Q: What chemical problem does this site pose for an antibody?

A: The target, a YARHG domain-containing protein from Hyphomicrobiales, presents a helical surface where small and nonpolar residues lie among arginines, beside a stretch rich in amides and acid. A binder has to cover the nonpolar parts while satisfying the polar groups around them. Every structure and binding effect here, however plausible, is a prediction rather than a measurement.

Q: The target sequence is: MKTGRFIALAGALLTFSSAAYADCYEVFGCTERDRFNFEQLANGPNCEFLYMMRNRIYQQHQYCFKTARAIATLGNDNCRFNDVNQVPLSGVERANAATILQVEHAKGCPE

The starting antibody Fv is: VH: QVQLQQSGPELVRPGASVKMSCKASGYTFTDDFMHWVKQRPGQALEWIGMIFPGDGDTTLNQKFRGKATLNVDKSSNTAYMQLSSLTSEDSAVYYCAREYLYPLYWGQGTTLTVSS VL: DIQMTQSPASLSASVGETVTITCRASENIDIAGTWYQQKQGKSPQLLVYNTKNLEEGVPSRFSGSGSGTQFSLKINSLQPEDFGGYFCQHFEVERVTFGGGTKLEVK

Predicted structure:
Amino acid sequence: MKTGRFIALAGALLTFSSAAYADCYEVFGCTERDRFNFEQLANGPNCEFLYMMRNRIYQQHQYCFKTARAIATLGNDNCRFNDVNQVPLSGVERANAATILQVEHAKGCPE
Amino acid sequence: QVQLQQSGPELVRPGASVKMSCKASGYTFTDDFMHWVKQRPGQALEWIGMIFPGDGDTTLNQKFRGKATLNVDKSSNTAYMQLSSLTSEDSAVYYCAREYLYPLYWGQGTTLTVSS
Amino acid sequence: DIQMTQSPASLSASVGETVTITCRASENIDIAGTWYQQKQGKSPQLLVYNTKNLEEGVPSRFSGSGSGTQFSLKINSLQPEDFGGYFCQHFEVERVTFGGGTKLEVK
């Protein structure tokens, strides 16, 4: 009868679902599938949101952040990979990370 | 079989421009960054920049702004680099390189000689 | 921007010796490094990626290691075909950085 025990065992593995999904944004699309547009990014999100958007691409591949800002913003729960180059981004994800960072630079965002 | 076939050697005069090509095959051209790299004889590699062929988004090393222009033609799976206002310092071998899960996979190189 | 310092710039060794080439990043972050071999007149060939992984077909006498700001290439029991150029590489989001290179010459 104890469905709570199976739910708790399944719940003990619930971190599995947070590692499986790419982010999707209403205006920009999904990070793994849609190319983000520089002009839309430049005219929409503020610096902190851009920073979060870019770093969530790595977090979704279980990257372990090193900077205090990234850890404070996103945390390191259930991360696996200590080297950024161990995180094999798709070409679209890699391109989106690069475009977001270019926008951060263009807007004079803090590092 | 992934291949990057670069255009043949170029001999040009100072002040001219040159456009070299890199034809890709064996993978989906629009999926991966294409990089361009300069190597003068006996010297280290210099990163020129990269282009994402899916949309033409280009990032250049600041040193090569105004010198290099990167383009692609998706219909022919070909990346192009144009170098302008050539001087003897531009004499080098130029490589295109596909980025795949980080490592670069290189073309055979195009030798450019800028000579009076 | 991260600078990569590769050492030594030149290295003389005999067949059968073991050598190590090192790259250091200018910033205190964990980096994964890539190693290429370049014979004179040829394009670079991938040896090691993600710090420790040998590319298919690369002999097991090659190995990569590293952590933090440093990564290294070790060649055990040098063979005649191992003499030539070597250089490291690191990716950043907006750029690629190469080490200055190492010429490995027969003593």

How are residues named?

A: H: and L: mark the antibody's heavy and light chains, each numbered sequentially, and unprefixed residues belong to the target. Each variant is built on the reference, the best design so far.

Q: In CDR-L1, L:Asp30 lies against Lys66 and the like-charged Asp83. In CDR-L3, L:Glu94 rests on Leu101 and Gln102 and hydrogen-bonds to His105. Should I prioritize L:Asp30 to Ser with L:Glu94 to Arg?

A: No, predicted binding falls sharply, and no reliable pose emerges. Arginine may be a poor partner for His105, but either mutation could be responsible.

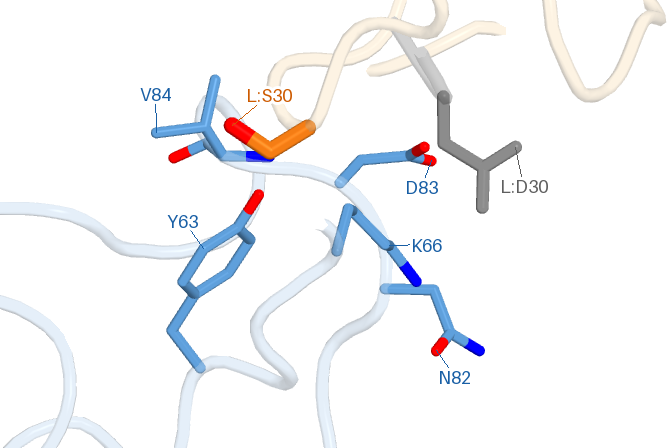
L:Asp30 to Ser near Lys66 and Asp83, overlaid on the reference pose, with the old side chain gray, the new one orange and target residues blue. Each close-up shows one of several predicted models, with close polar atoms joined by dashes; a bond that most other predictions lack is treated as absent in the text.

Q: H:Phe52 in CDR-H2 covers Arg35, Gly91, Val92 and Ala95. Would H:Phe52 to Trp be expected to mature affinity?

A: No, it greatly erodes predicted affinity, leaving the binding mode uncertain. Glycine and alanine let a flat ring approach the helix closely, and the larger indole probably does not fit the same space.

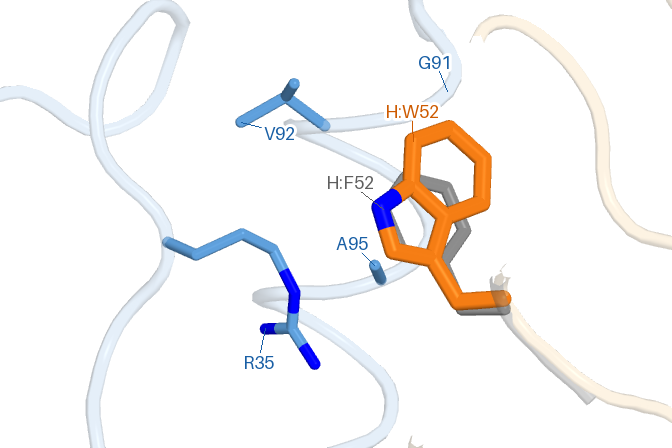
H:Phe52 to Trp overlaid beside Arg35, Gly91, Val92 and Ala95.

Q: L:Ala32 in CDR-L1 sits against Asn85 and forms a backbone hydrogen bond with it. Is L:Ala32 to Asn predicted to bind less well than the reference?

A: Yes, much weaker binding is predicted, with no dependable pose. A backbone bond requires a close approach, which a methyl group allows and a bulkier amide may obstruct.

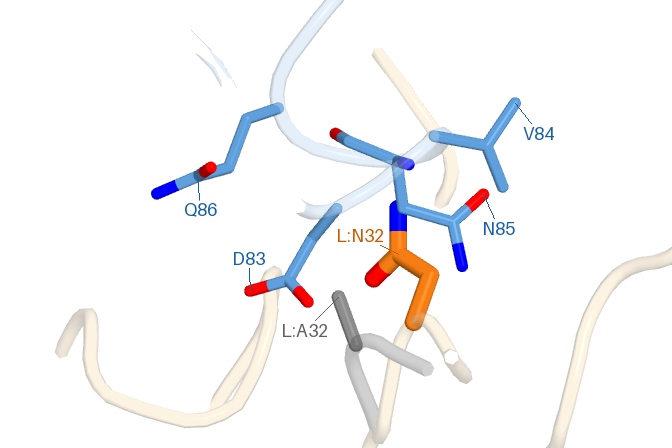
L:Ala32 to Asn overlaid beside Asp83, Val84, Asn85 and Gln86.

Q: H:Asp55 in CDR-H2 forms a salt bridge with Arg35, while H:Leu101 in CDR-H3 grazes Pro88 and Leu89. Would H:Asp55 to Ser with H:Leu101 to Met hurt predicted binding?

A: Yes, the pair is predicted to hurt badly, and the complex cannot be placed with confidence. Serine cannot balance the arginine's charge, making it the likelier cause, though methionine may contribute.

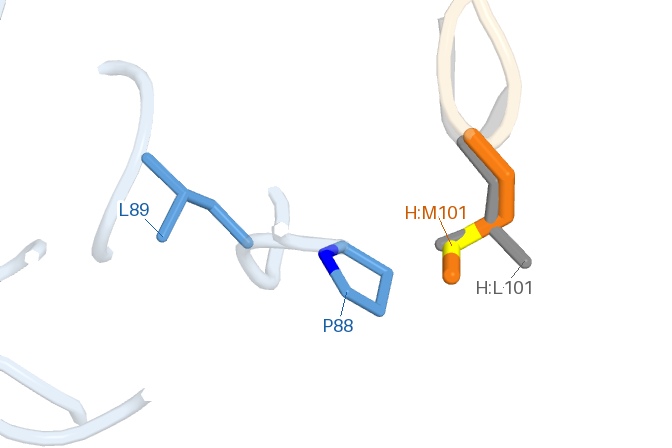
H:Leu101 to Met overlaid near Pro88 and Leu89.

Q: H:Met50 in CDR-H2 brushes Arg94, L:Ile31 in CDR-L1 brushes Asp83, and L:Glu94 bonds to His105. Are H:Met50 to Val, L:Ile31 to Val and L:Glu94 to Asp expected to give a tighter or looser binder?

A: Far looser, by prediction, and without a trustworthy pose. All three side chains shrink, which might loosen packing, but their effects cannot be separated.

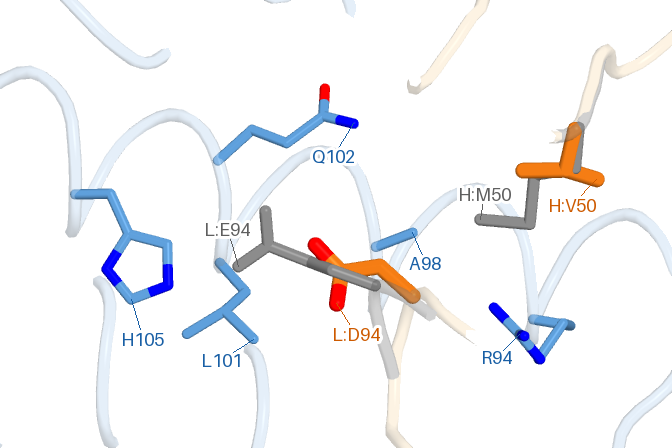
L:Glu94 to Asp and H:Met50 to Val overlaid near Arg94, Ala98, Leu101, Gln102 and His105.

Q: L:Ile29 in CDR-L1 makes no lasting target contact. How does L:Ile29 to Leu affect the computed thermodynamic favourability of binding?

A: It goes up in the prediction, and this variant becomes the reference. The leucine only skims Lys66 and Asn82. However, L:His90 now packs against and hydrogen-bonds to Asp83, L:Ala32 shifts its packing from Asn85 to Gln86, and the close approach of L:Asp30 to Asp83 disappears. Moving the side chain's branch point probably reseats the loop, easing repulsion between the acids.

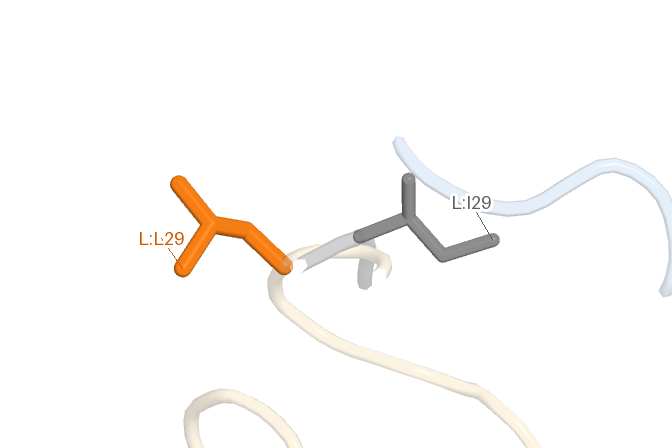
L:Ile29 to Leu, with the old binder overlaid on the new pose and no target residue near enough to draw.

Q: H:Asp32 in CDR-H1 and L:Asn53 in CDR-L2 have no steady target partners, while L:Glu94 meets Leu101 and His105. Should I prioritize H:Asp32 to Tyr, L:Asn53 to Ser and L:Glu94 to Asp together?

A: No, computed binding drops steeply and the pose becomes uncertain. The contacts do not explain why, although a large ring at H:32 might disturb the loop carrying H:Phe33.

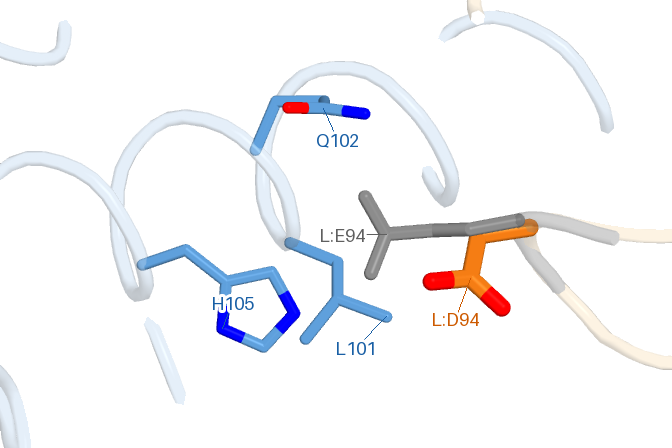
L:Glu94 to Asp overlaid beside Leu101, Gln102 and His105.

Q: H:Asp55 still pairs with Arg35. Would H:Asp55 to Tyr alone be expected to mature affinity?

A: No, predicted affinity erodes severely, with no credible pose. Tyrosine adds bulk and, like serine, removes the charge, so both results suggest that Arg35 needs this carboxylate.

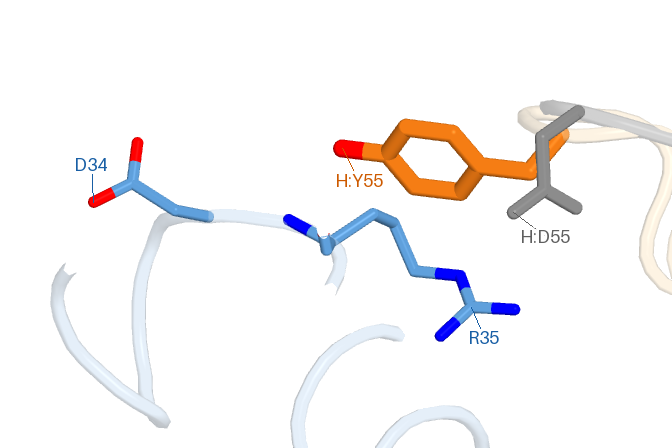
H:Asp55 to Tyr overlaid near Asp34 and Arg35.

Q: H:Phe33 in CDR-H1 lies on Arg94 and Ala95, H:Asp55 pairs with Arg35, and L:Glu92 in CDR-L3 just reaches Arg94. Is the variant with H:Phe33 to Asp, H:Asp55 to Asn and L:Glu92 to Tyr expected to bind less well?

A: Yes, far weaker binding is predicted, and no arrangement is convincing. The variant gives up a packing ring and neutralizes two acids near arginines, any of which could matter.

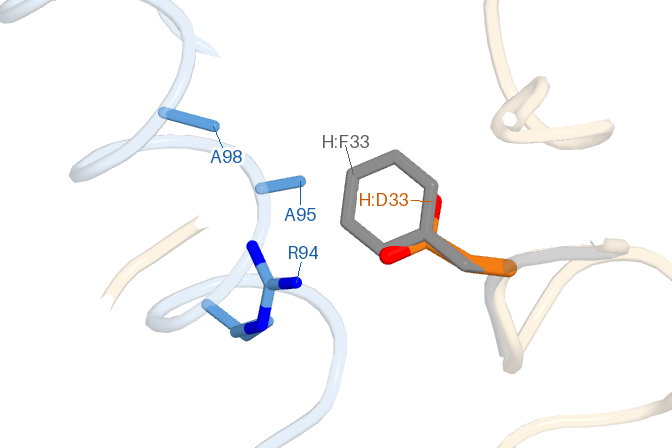
H:Phe33 to Asp overlaid beside Arg94, Ala95 and Ala98.

Q: H:Asp31 in CDR-H1 grazes Gly91, and L:Phe91 in CDR-L3 makes a backbone hydrogen bond to Asn85. Would H:Asp31 to Asn with L:Phe91 to Ser hurt?

A: Yes, they are predicted to hurt. H:Asn31 still grazes Gly91, but L:Ser91 only brushes Asn85. Hydrogen bonds from L:His90 to Asp83 and from H:Tyr102 to the Val84 backbone vanish, as does the packing of L:Ala32 on Gln86. The ring may brace this network, though its role is not isolated.

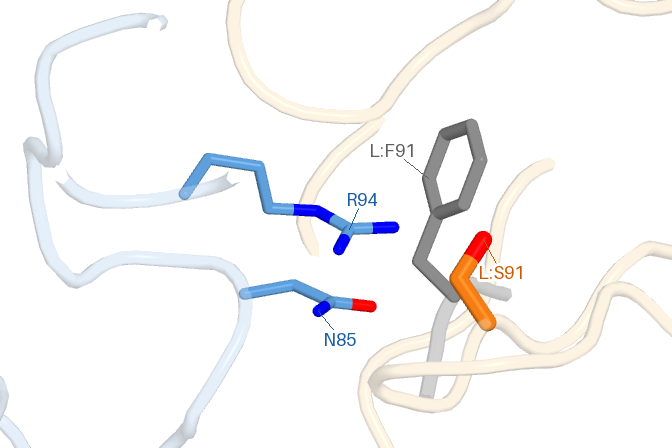
L:Phe91 to Ser beside Asn85 and Arg94.

Q: H:Pro103 in CDR-H3 and L:Glu55 in CDR-L2 lack steady target contacts, and L:Glu94 meets Leu101 and His105. Is the variant with H:Pro103 to Arg, L:Glu55 to His and L:Glu94 to Asp predicted to bind more tightly or loosely?

A: Much more tightly, as modelled, making this the new reference. L:Asp94 keeps both partners, and the other two positions still have none. H:Thr59 gains packing on Gln102 and L:Phe91 on Asn85, while L:Val93 leaves Ala98. These small shifts hardly explain the gain, which may come indirectly from loop shape. L:Asp94 also appears in two losing variants, so it cannot take the credit alone.

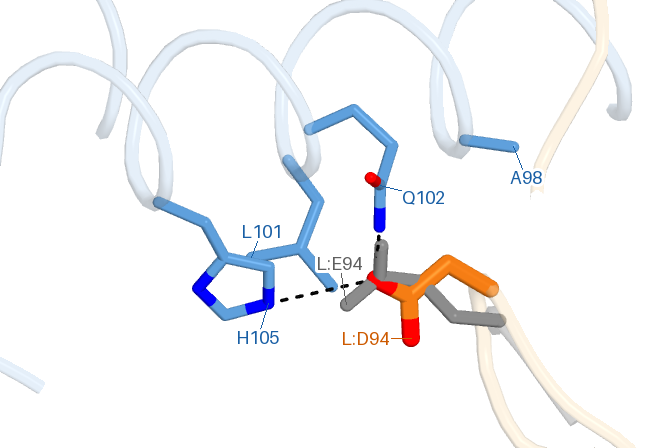
L:Glu94 to Asp beside Ala98, Leu101, Gln102 and His105.

Q: H:Met50 lightly touches Arg94 and Ala98, and L:Ile31 skims Asp83. How do H:Met50 to Phe and L:Ile31 to Gly affect the modelled favourability of binding?

A: Its computed value goes down. The ring adds no contacts, and the glycine skims Val84 instead. L:Asp30 gains a hydrogen bond to Tyr63 and L:Val93 regains Ala98, but L:Asn28 loses its bond to Asp83 and L:Ala32 comes away from Asp83 and Gln86. Glycine may make CDR-L1 too flexible, though the phenylalanine could share the blame.

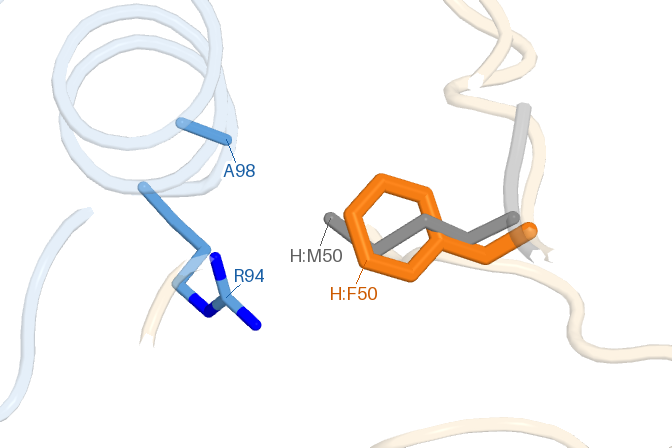
H:Met50 to Phe beside Arg94 and Ala98.

Q: Neither L:Asn53 nor L:Arg95, in CDR-L3, holds a target contact. Should I prioritize L:Asn53 to Ser with L:Arg95 to Ser?

A: Yes, predicted binding rises, and this becomes the reference. Neither serine engages the target steadily, so the contacts offer no explanation. Removing a positive charge might help near an arginine-bearing surface, but that is conjecture.

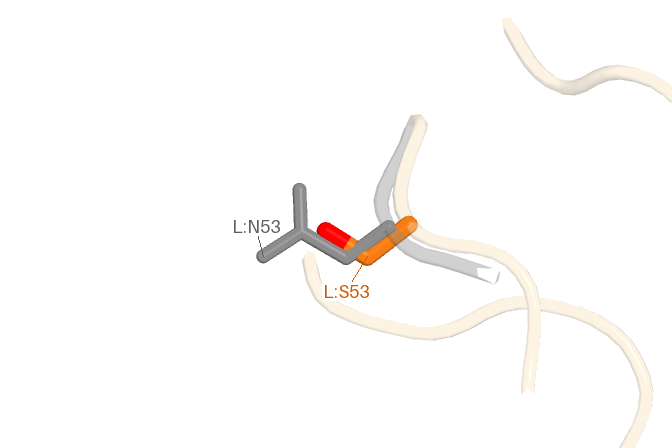
L:Asn53 to Ser, with no target residue near enough to draw.

Q: H:Thr59 in CDR-H2 rests on Gln102, and L:Asn50 in CDR-L2 hydrogen-bonds to Gln86. L:Val93 in CDR-L3 nestles among Tyr58, Ala97 and Leu101, with a backbone bond to Arg94. Would H:Thr59 to His, L:Asn50 to Leu and L:Val93 to Trp be expected to mature affinity?

A: No, predicted affinity falls heavily and the pose shifts. The histidine only grazes Arg35, while the leucine lies on Gln86 and Pro88 with a backbone bond to Gln86. The tryptophan keeps the Arg94 bond but moves onto Ala98 and Gln102. Despite new packing elsewhere, H:Phe33 loses Arg94, and H:Phe52 loses Gly91 and Ala95. Perhaps the indole is too large for the valine's niche and displaces the antibody.

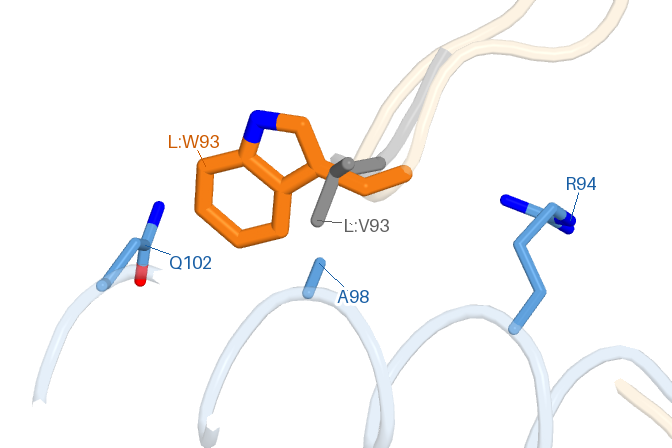
L:Val93 to Trp near Arg94, Ala98 and Gln102, with the old binder overlaid on the new pose.

Q: H:Asp31 skims Gly91, H:Phe52 covers Arg35, Gly91 and Ala95, and H:Asp55 pairs with Arg35. Is the variant with H:Asp31 to His, H:Phe52 to Tyr and H:Asp55 to Arg predicted to bind less well?

A: Yes, far weaker binding is predicted, with no secure pose. Arginine would face a like charge in Arg35, and the tyrosine hydroxyl may crowd the helix. Both ideas fit the earlier variants, but neither is isolated here.

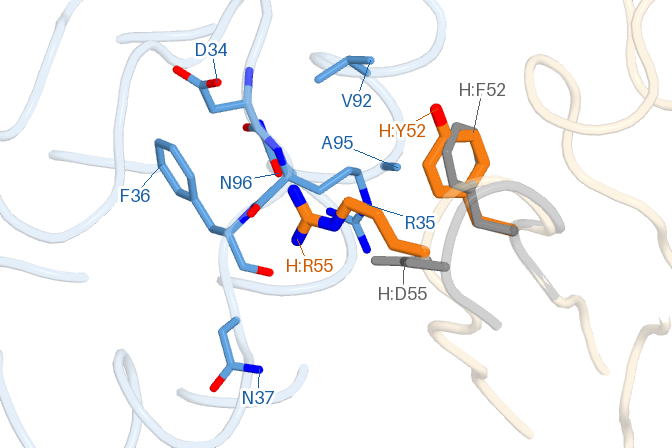
H:Phe52 to Tyr and H:Asp55 to Arg overlaid near Asp34, Arg35, Val92 and Ala95.

Q: Which design is best overall?

A: The one carrying H:Pro103 to Arg, L:Ile29 to Leu, L:Asn53 to Ser, L:Glu55 to His, L:Glu94 to Asp and L:Arg95 to Ser. It is predicted to bind far better than the start, with a confidently modelled interface.

Its sequence is: VH: QVQLQQSGPELVRPGASVKMSCKASGYTFTDDFMHWVKQRPGQALEWIGMIFPGDGDTTLNQKFRGKATLNVDKSSNTAYMQLSSLTSEDSAVYYCAREYLYRLYWGQGTTLTVSS VL: DIQMTQSPASLSASVGETVTITCRASENLDIAGTWYQQKQGKSPQLLVYNTKSLHEGVPSRFSGSGSGTQFSLKINSLQPEDFGGYFCQHFEVDSVTFGGGTKLEVK

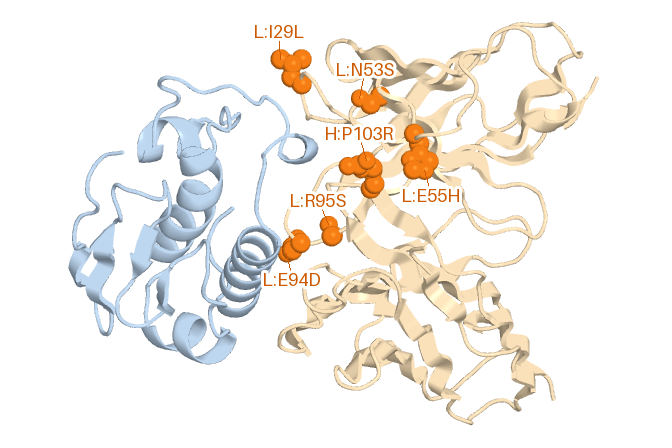
The final complex, with the target pale blue, the binder pale orange and the side chains that differ from the start as orange spheres.

Q: What does this target want from a binder?

A: The predictions favor acids facing its arginines: H:Asp55 and H:Asp57 at Arg35, and H:Glu99 at Arg94. They favor phenylalanines at H:33 and H:52 against the helix around Ala95, compact L:Val93 among Tyr58, Ala97 and Leu101, and an acid at L:94 near His105. The stretch from Asp83 to Val87 takes hydrogen bonds from L:Asn28, L:Asn50, L:His90, the L:Phe91 backbone and H:Tyr102, with small L:Ala32 close by and leucine at L:29 apparently seating the loop.

The clearest things to avoid are replacing the charge at H:55 and enlarging H:52 or L:32. Bulk at L:93, serine at L:91, glycine at L:31 and arginine at L:94 also look unfavorable, though each appears only alongside other mutations. The predicted gains come from keeping the central contacts while adjusting residues around them.